The target is a lipoyl-binding domain-containing protein from Lacticaseibacillus saniviri.

Target sequence: MAYFWQEEQADGTTKLGLTTEAQEELGQIKFVDLPDIGDQVTVDEPLFAVEAEKAVLDLDSPITGQVMQVHAALADQPELLNDMSQKQNWVVTVKQPK

Starting binder: EEEEEEEEELEQRYFRRYWEILKSLLKRRFPGYGKEISREVRRRFFYFIRYFRRRGRFDPEEFEERFRRFARNLMEYVKRLARRR

Predicted starting complex, target first:
Amino acid sequence: MAYFWQEEQADGTTKLGLTTEAQEELGQIKFVDLPDIGDQVTVDEPLFAVEAEKAVLDLDSPITGQVMQVHAALADQPELLNDMSQKQNWVVTVKQPK
Amino acid sequence: EEEEEEEEELEQRYFRRYWEILKSLLKRRFPGYGKEISREVRRRFFYFIRYFRRRGRFDPEEFEERFRRFARNLMEYVKRLARRR
Repeated sequence: MAYFWQEEQADGTTKLGLTTEAQEELGQIKFVDLPDIGDQVTVDEPLFAVEAEKAVLDLDSPITGQVMQVHAALADQPELLNDMSQKQNWVVTVKQPK
Repeated sequence: EEEEEEEEELEQRYFRRYWEILKSLLKRRFPGYGKEISREVRRRFFYFIRYFRRRGRFDPEEFEERFRRFARNLMEYVKRLARRR
């Protein structure tokens, strides 16, 4: 099961957001714990965590790298992660090592 | 309808505020704690707020009282783990 869609950005970072499958498995997302800009994330280790209608879950990163951007609005509006639009349901951008 | 939205906003604000307080407390009391301790603290806090969310009504004074007990017990737990190093 892939929890994250991935989209390469013009600046060479990779944007990560929630897939429809993740949204369906979690239900309405109520609270999140987001990484900070500059944090190192590692493939198969937690990227961020959610408290959702159907589960409390750490969501593992699909890639390794450094967090360059965080969708900070999610702290106050976690329901954006349930939006169908990738413009709204993204979480971070990550710079992968060479 | 509007009252439910205002209560949900207040509840969310309290959850976010007290999560930051808990993280700050952990960092001050146990500087250098590892990722496993961080992860367990987060998991316990998420279940703590989930309990309040499922009750359907939010009382800030009750939340604060229960948070103080929760945090005290959690800090004692972390202290025991740190001693086992």

All structures and binding effects here come from computation, not measurement.

The first mutant changes R to Y at position 53 of the starting binder, our initial template. The substitution is predicted to be highly unfavorable for binding. R53, on helix 2, rests against the target's K30 and forms a salt bridge with its E51. Tyrosine has no positive charge to offer E51, which may be why the mutant cannot be placed reliably on the target.

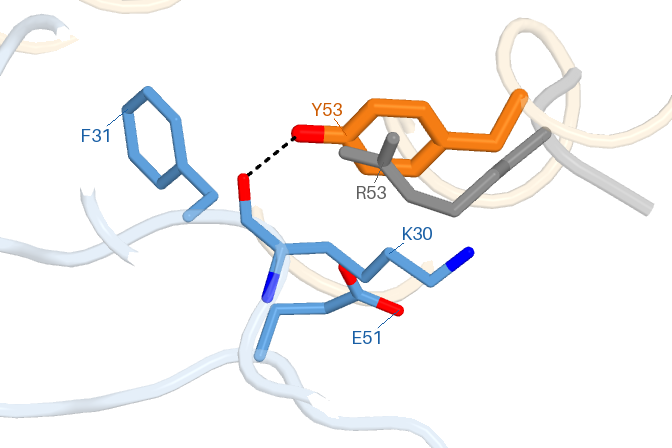
R to Y at position 53, with the old side chain gray, the new one orange, and target residues K30, F31 and E51 blue. Dashes in these pictures mark polar contacts in a single prediction; a bond that most other predictions lack is treated as absent in the text.

Carrying S to A at position 24, R to L at position 55 and E to R at position 65, the binder is predicted to bind less well than the template. None of these positions touches the target steadily, before or after. Elsewhere, R39 gains packing against the target's D58, and R53 a hydrogen bond to its K30 backbone, so the contacts do not explain the decline.

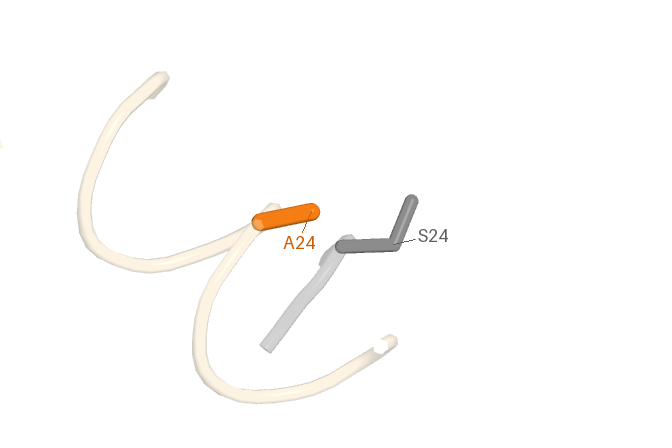
S to A at position 24, with no target residue close enough to draw.

The mutant with R to V at position 16 behaves in the model as a compromised binder. R16, on helix 1, lies against the target's F31 and A75, whereas valine only grazes these residues and D76. The shorter side chain probably gives up useful packing.

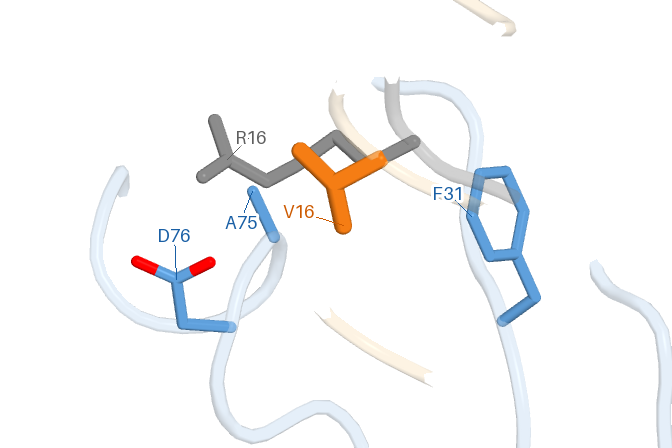
R to V at position 16, beside target residues F31, A75 and D76.

Predicted binding with R to D at position 42 worsens sharply. R42, on helix 2, packs against the target's D33 and A49 and makes salt bridges with D33 and D58. Aspartate would put a negative charge beside those carboxylates, and repulsion is a likely reason that no dependable complex emerges.

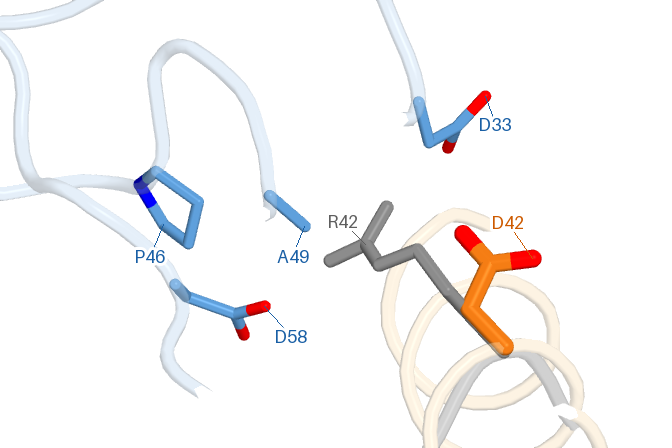
R to D at position 42, overlaid on the template's pose, with target residues D33, P46, A49 and D58.

Were the binder to take on R to E at position 16, R to H at position 39, R to K at position 53 and R to L at position 54, the expected result would be a large loss of binding. In the template, R39 sits against the target's P46 and pairs with its D58, while R54 just brushes its E53. The mutant's placement is uncertain. Stripping positive charge from a face that meets acidic residues is a plausible cause, though no single substitution can be blamed.

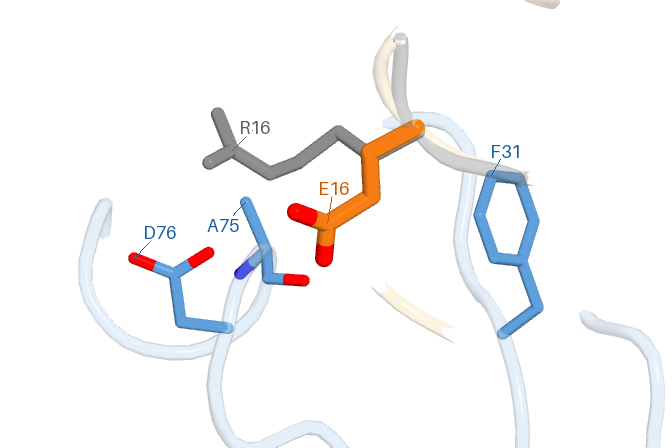
R to E at position 16, overlaid on the template's pose, with target residues F31, A75 and D76.

On its own, R to L at position 16 is computed to be strongly unfavorable. Leucine might seem a natural partner for the target's hydrophobic F31 and A75, yet arginine's packing there gives way to an unresolved binding mode. Shape or charge may matter more here than hydrophobicity.

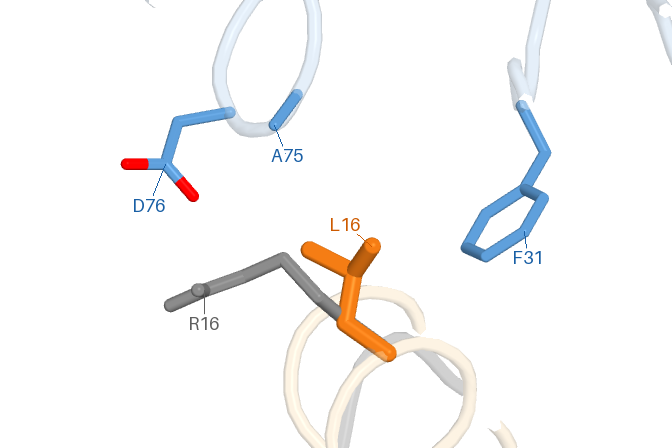
R to L at position 16, superimposed on the template's pose near target residues F31, A75 and D76.

With E to A at position 5, R to V at position 16, S to K at position 38 and F to Q at position 52, the binder is improved in predicted binding over the template. V16 again only skims the target's F31, A75 and D76, and the other positions make no lasting contact in either form. Since valine alone was harmful, the gain presumably depends on its companions, in a way the contacts do not reveal. This mutant becomes the template, with all four substitutions kept.

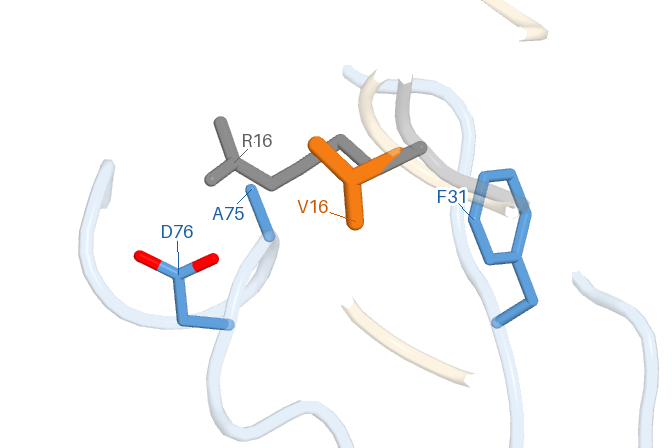
R to V at position 16, facing target residues F31, A75 and D76.

The mutant combining Q to Y at position 12, I to F at position 49 and R to S at position 53 is modelled as a severely compromised binder. In the template, Q12 lightly touches the target around K30 and A75, I49 leans on its F31, and R53 pairs with its E51. No convincing arrangement is found for the mutant. Serine cannot keep the salt bridge, and the larger rings may crowd the area around F31.

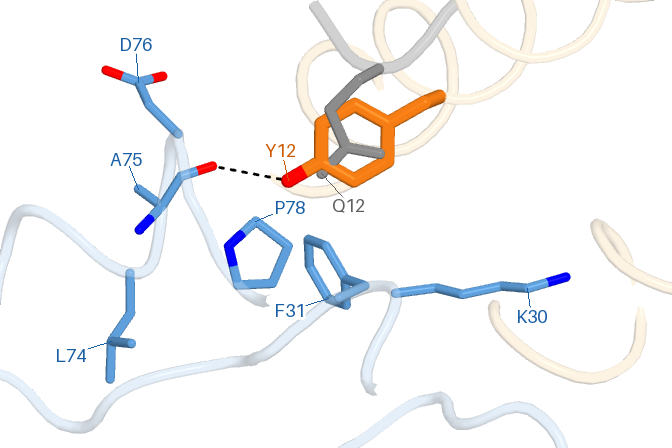
Q to Y at position 12, among target residues including K30, F31, A75 and P78.

Binding with K to H at position 35, R to L at position 39, R to S at position 42 and Y to L at position 47 is predicted to worsen greatly. The salt bridges from K35 to the target's E45, from R39 to its D58, and from R42 to its D33 and D58 all disappear. The binder also sits differently, with L47 against the target's K54 and A55, whereas Y47 lay on its V56. This suggests that the basic side chains of helix 2 help set the binder's orientation.

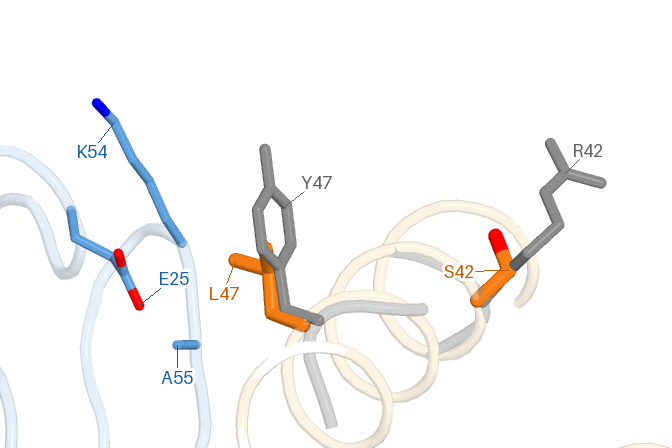
R to S at position 42 and Y to L at position 47, with the template overlaid on the mutant's pose near target residues E25, K54 and A55.

Should the binder take on F to L at position 15, W to Y at position 19, R to M at position 39 and R to Y at position 53, the prediction is a steep loss of binding. F15 and W19 both press on the target's F31, and W19 also hydrogen-bonds to its D33. Smaller side chains may loosen this cluster, while M39 and Y53 cannot form salt bridges. The modelled complex is too uncertain to give new contacts.

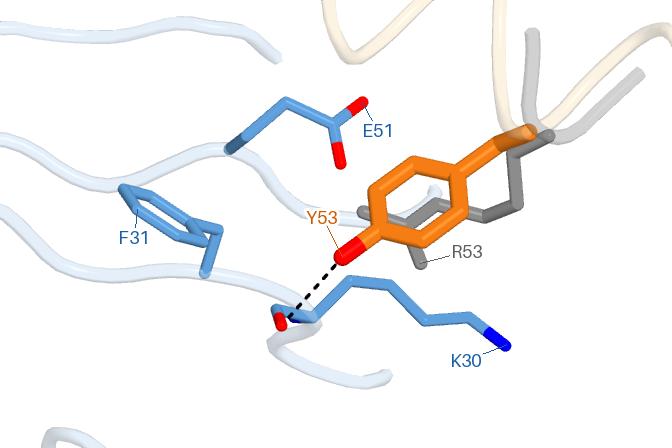
R to Y at position 53, next to target residues K30, F31 and E51.

Together, V to L at position 16, W to Y at position 19, and R to M at positions 39 and 42 are predicted to be very unfavorable. Methionine is long and flexible like arginine, but lacks the charge that pairs with the target's D33 and D58. That loss could explain why the binder finds no clear seat, as could the replacement of W19, or the leucine at position 16 that was already harmful alone.

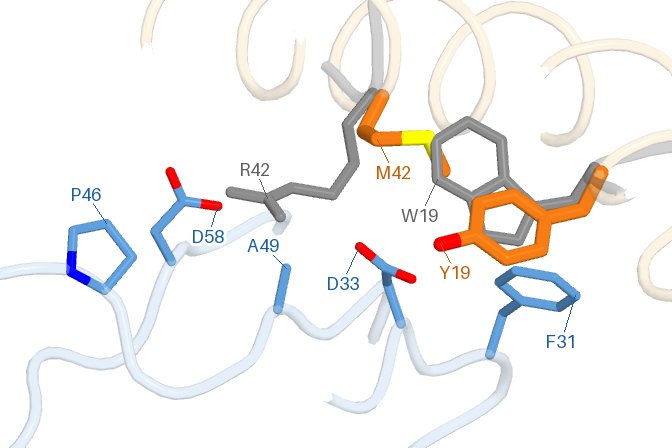
R to M at position 42 and W to Y at position 19, overlaid on the template's pose, with target residues including F31, D33 and D58.

Carrying R to I at position 17, K to L at position 38 and R to E at position 66, the binder is heavily impaired in computed binding relative to the template. None of the original residues holds a steady contact with the target, yet the mutant has no trustworthy bound position. The contacts offer no explanation, although the drop in positive charge might weaken attraction to this acidic surface.

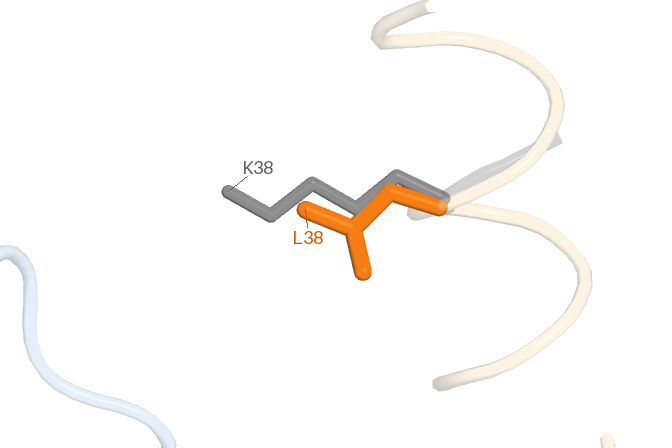
K to L at position 38, overlaid on the template's pose, with no target residue near enough to show.

The mutant with E to R at position 36, R to D at position 66 and R to E at position 83 behaves as an improved binder in the prediction. Position 36 on helix 2 and positions 66 and 83 on helix 3 have no stable target contact before or after. R53 gains a hydrogen bond to the backbone of the target's K30, but that bond also appeared in a poorer mutant, so it is a doubtful explanation. Net positive charge falls here too, which argues against a simple charge rule. All three substitutions join the template.

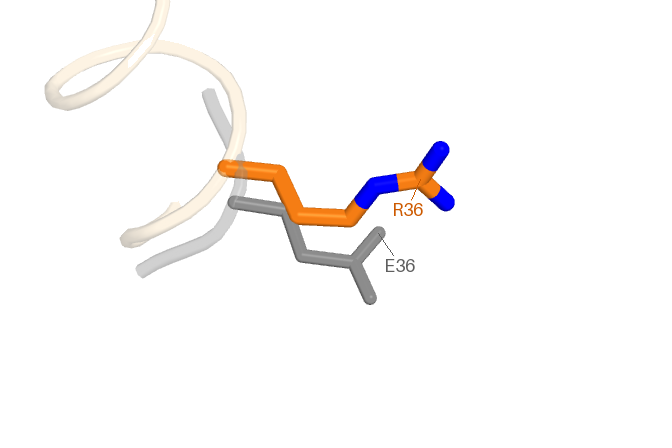
E to R at position 36, with no target residue within drawing range.

Modelled binding with F to V at position 15, R to V at position 39, F to I at position 46 and Y to L at position 47 worsens drastically. F46 lies at the heart of the interface, across the target's F31, A49, V50, E51 and V56, while F15 covers F31 and Y47 covers V56. Smaller aliphatic side chains probably cannot match these rings against the target's strands, and V39 cannot pair with its D58. The mutant yields no well-defined complex.

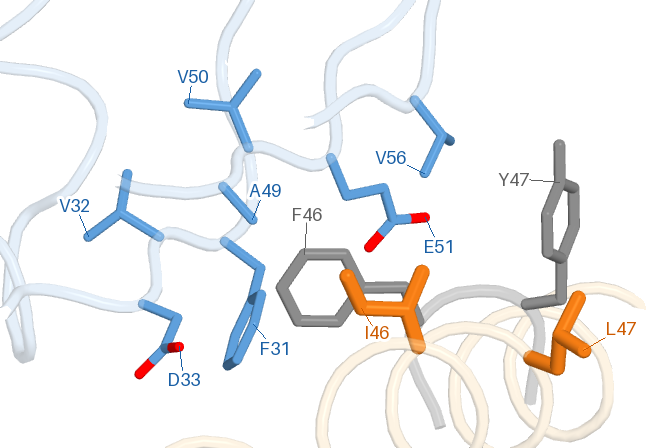
F to I at position 46 and Y to L at position 47, with target residues including F31, A49, V50, E51 and V56.

Were the binder to adopt V to Q at position 16, a major loss of binding would be expected. Valine makes only glancing contact with the target's F31, A75 and D76, yet glutamine leaves the whole binding mode in doubt. Such light contacts do not account for an effect this large.

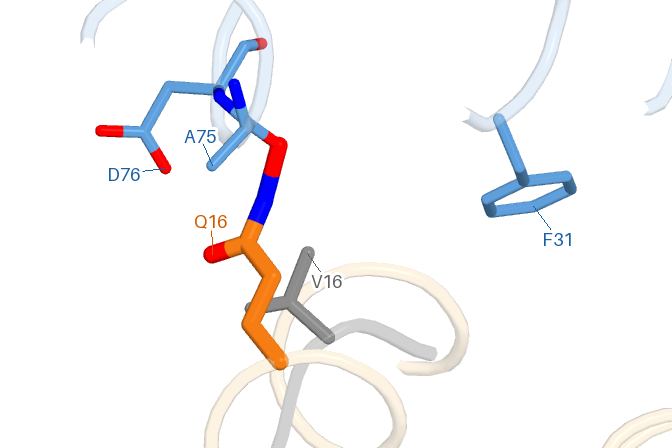
V to Q at position 16, near target residues F31, A75 and D76.

Changing E to S at position 1 is predicted to be favorable for binding. Neither residue, in the loop at the binder's N-terminus, engages the target steadily. Removing a negative charge might ease long-range repulsion, but the contacts show no cause. The substitution is kept.

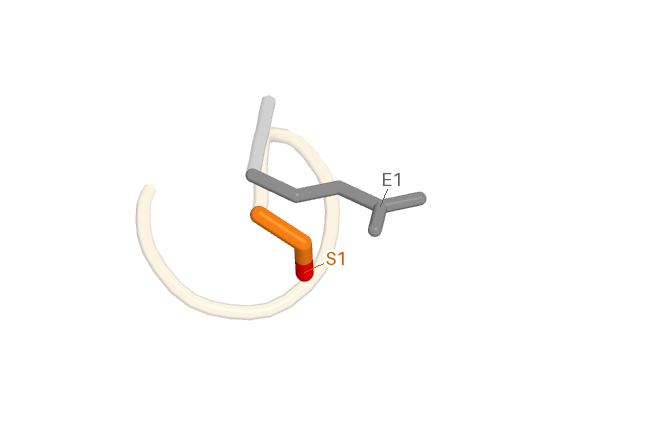
E to S at position 1, with no target residue close enough to appear.

This last mutant is the best design overall and is predicted to bind far better than the starting binder, with a confidently modelled interface. It carries S1, A5, V16, R36, K38, Q52, D66 and E83.

Final binder: SEEEAEEEELEQRYFVRYWEILKSLLKRRFPGYGKRIKREVRRRFFYFIRYQRRRGRFDPEEFEEDFRRFARNLMEYVKRLAERR

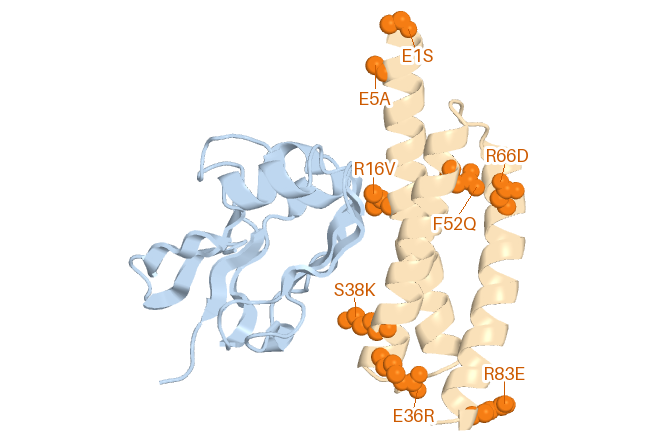
The final complex, with the target pale blue, the binder pale orange, and side chains that differ from the start as orange spheres.

The predictions favor a binder that covers the target's exposed strands with hydrophobic side chains and meets the surrounding carboxylates with positive charge. In the final model, the binder's F15, V16, W19, F45, F46 and I49 gather around the target's F31, and F46, Y47 and R50 lie against its V56. Large aromatic residues appear preferable at binder positions 15, 19, 46 and 47, although they were replaced only alongside other substitutions.

Around this core, the binder's K35 pairs with the target's E45, R39 with D58, R42 with D33 and D58, and R50 and R53 with E51. Hydrogen bonds run from W19 to the target's D33, and from Q12, R50 and R53 to its backbone. The case for arginine is clearest at positions 42 and 53, where single substitutions cause large predicted losses.

The predictions disfavor neutralizing or reversing these charges, shrinking the aromatic core, and placing leucine or glutamine at position 16, where arginine does better than valine as a lone choice and valine succeeds only in combination. They favor keeping the core and its salt bridges intact while varying positions outside the interface, checking each such mutant because these changes can lower modelled binding as well as raise it.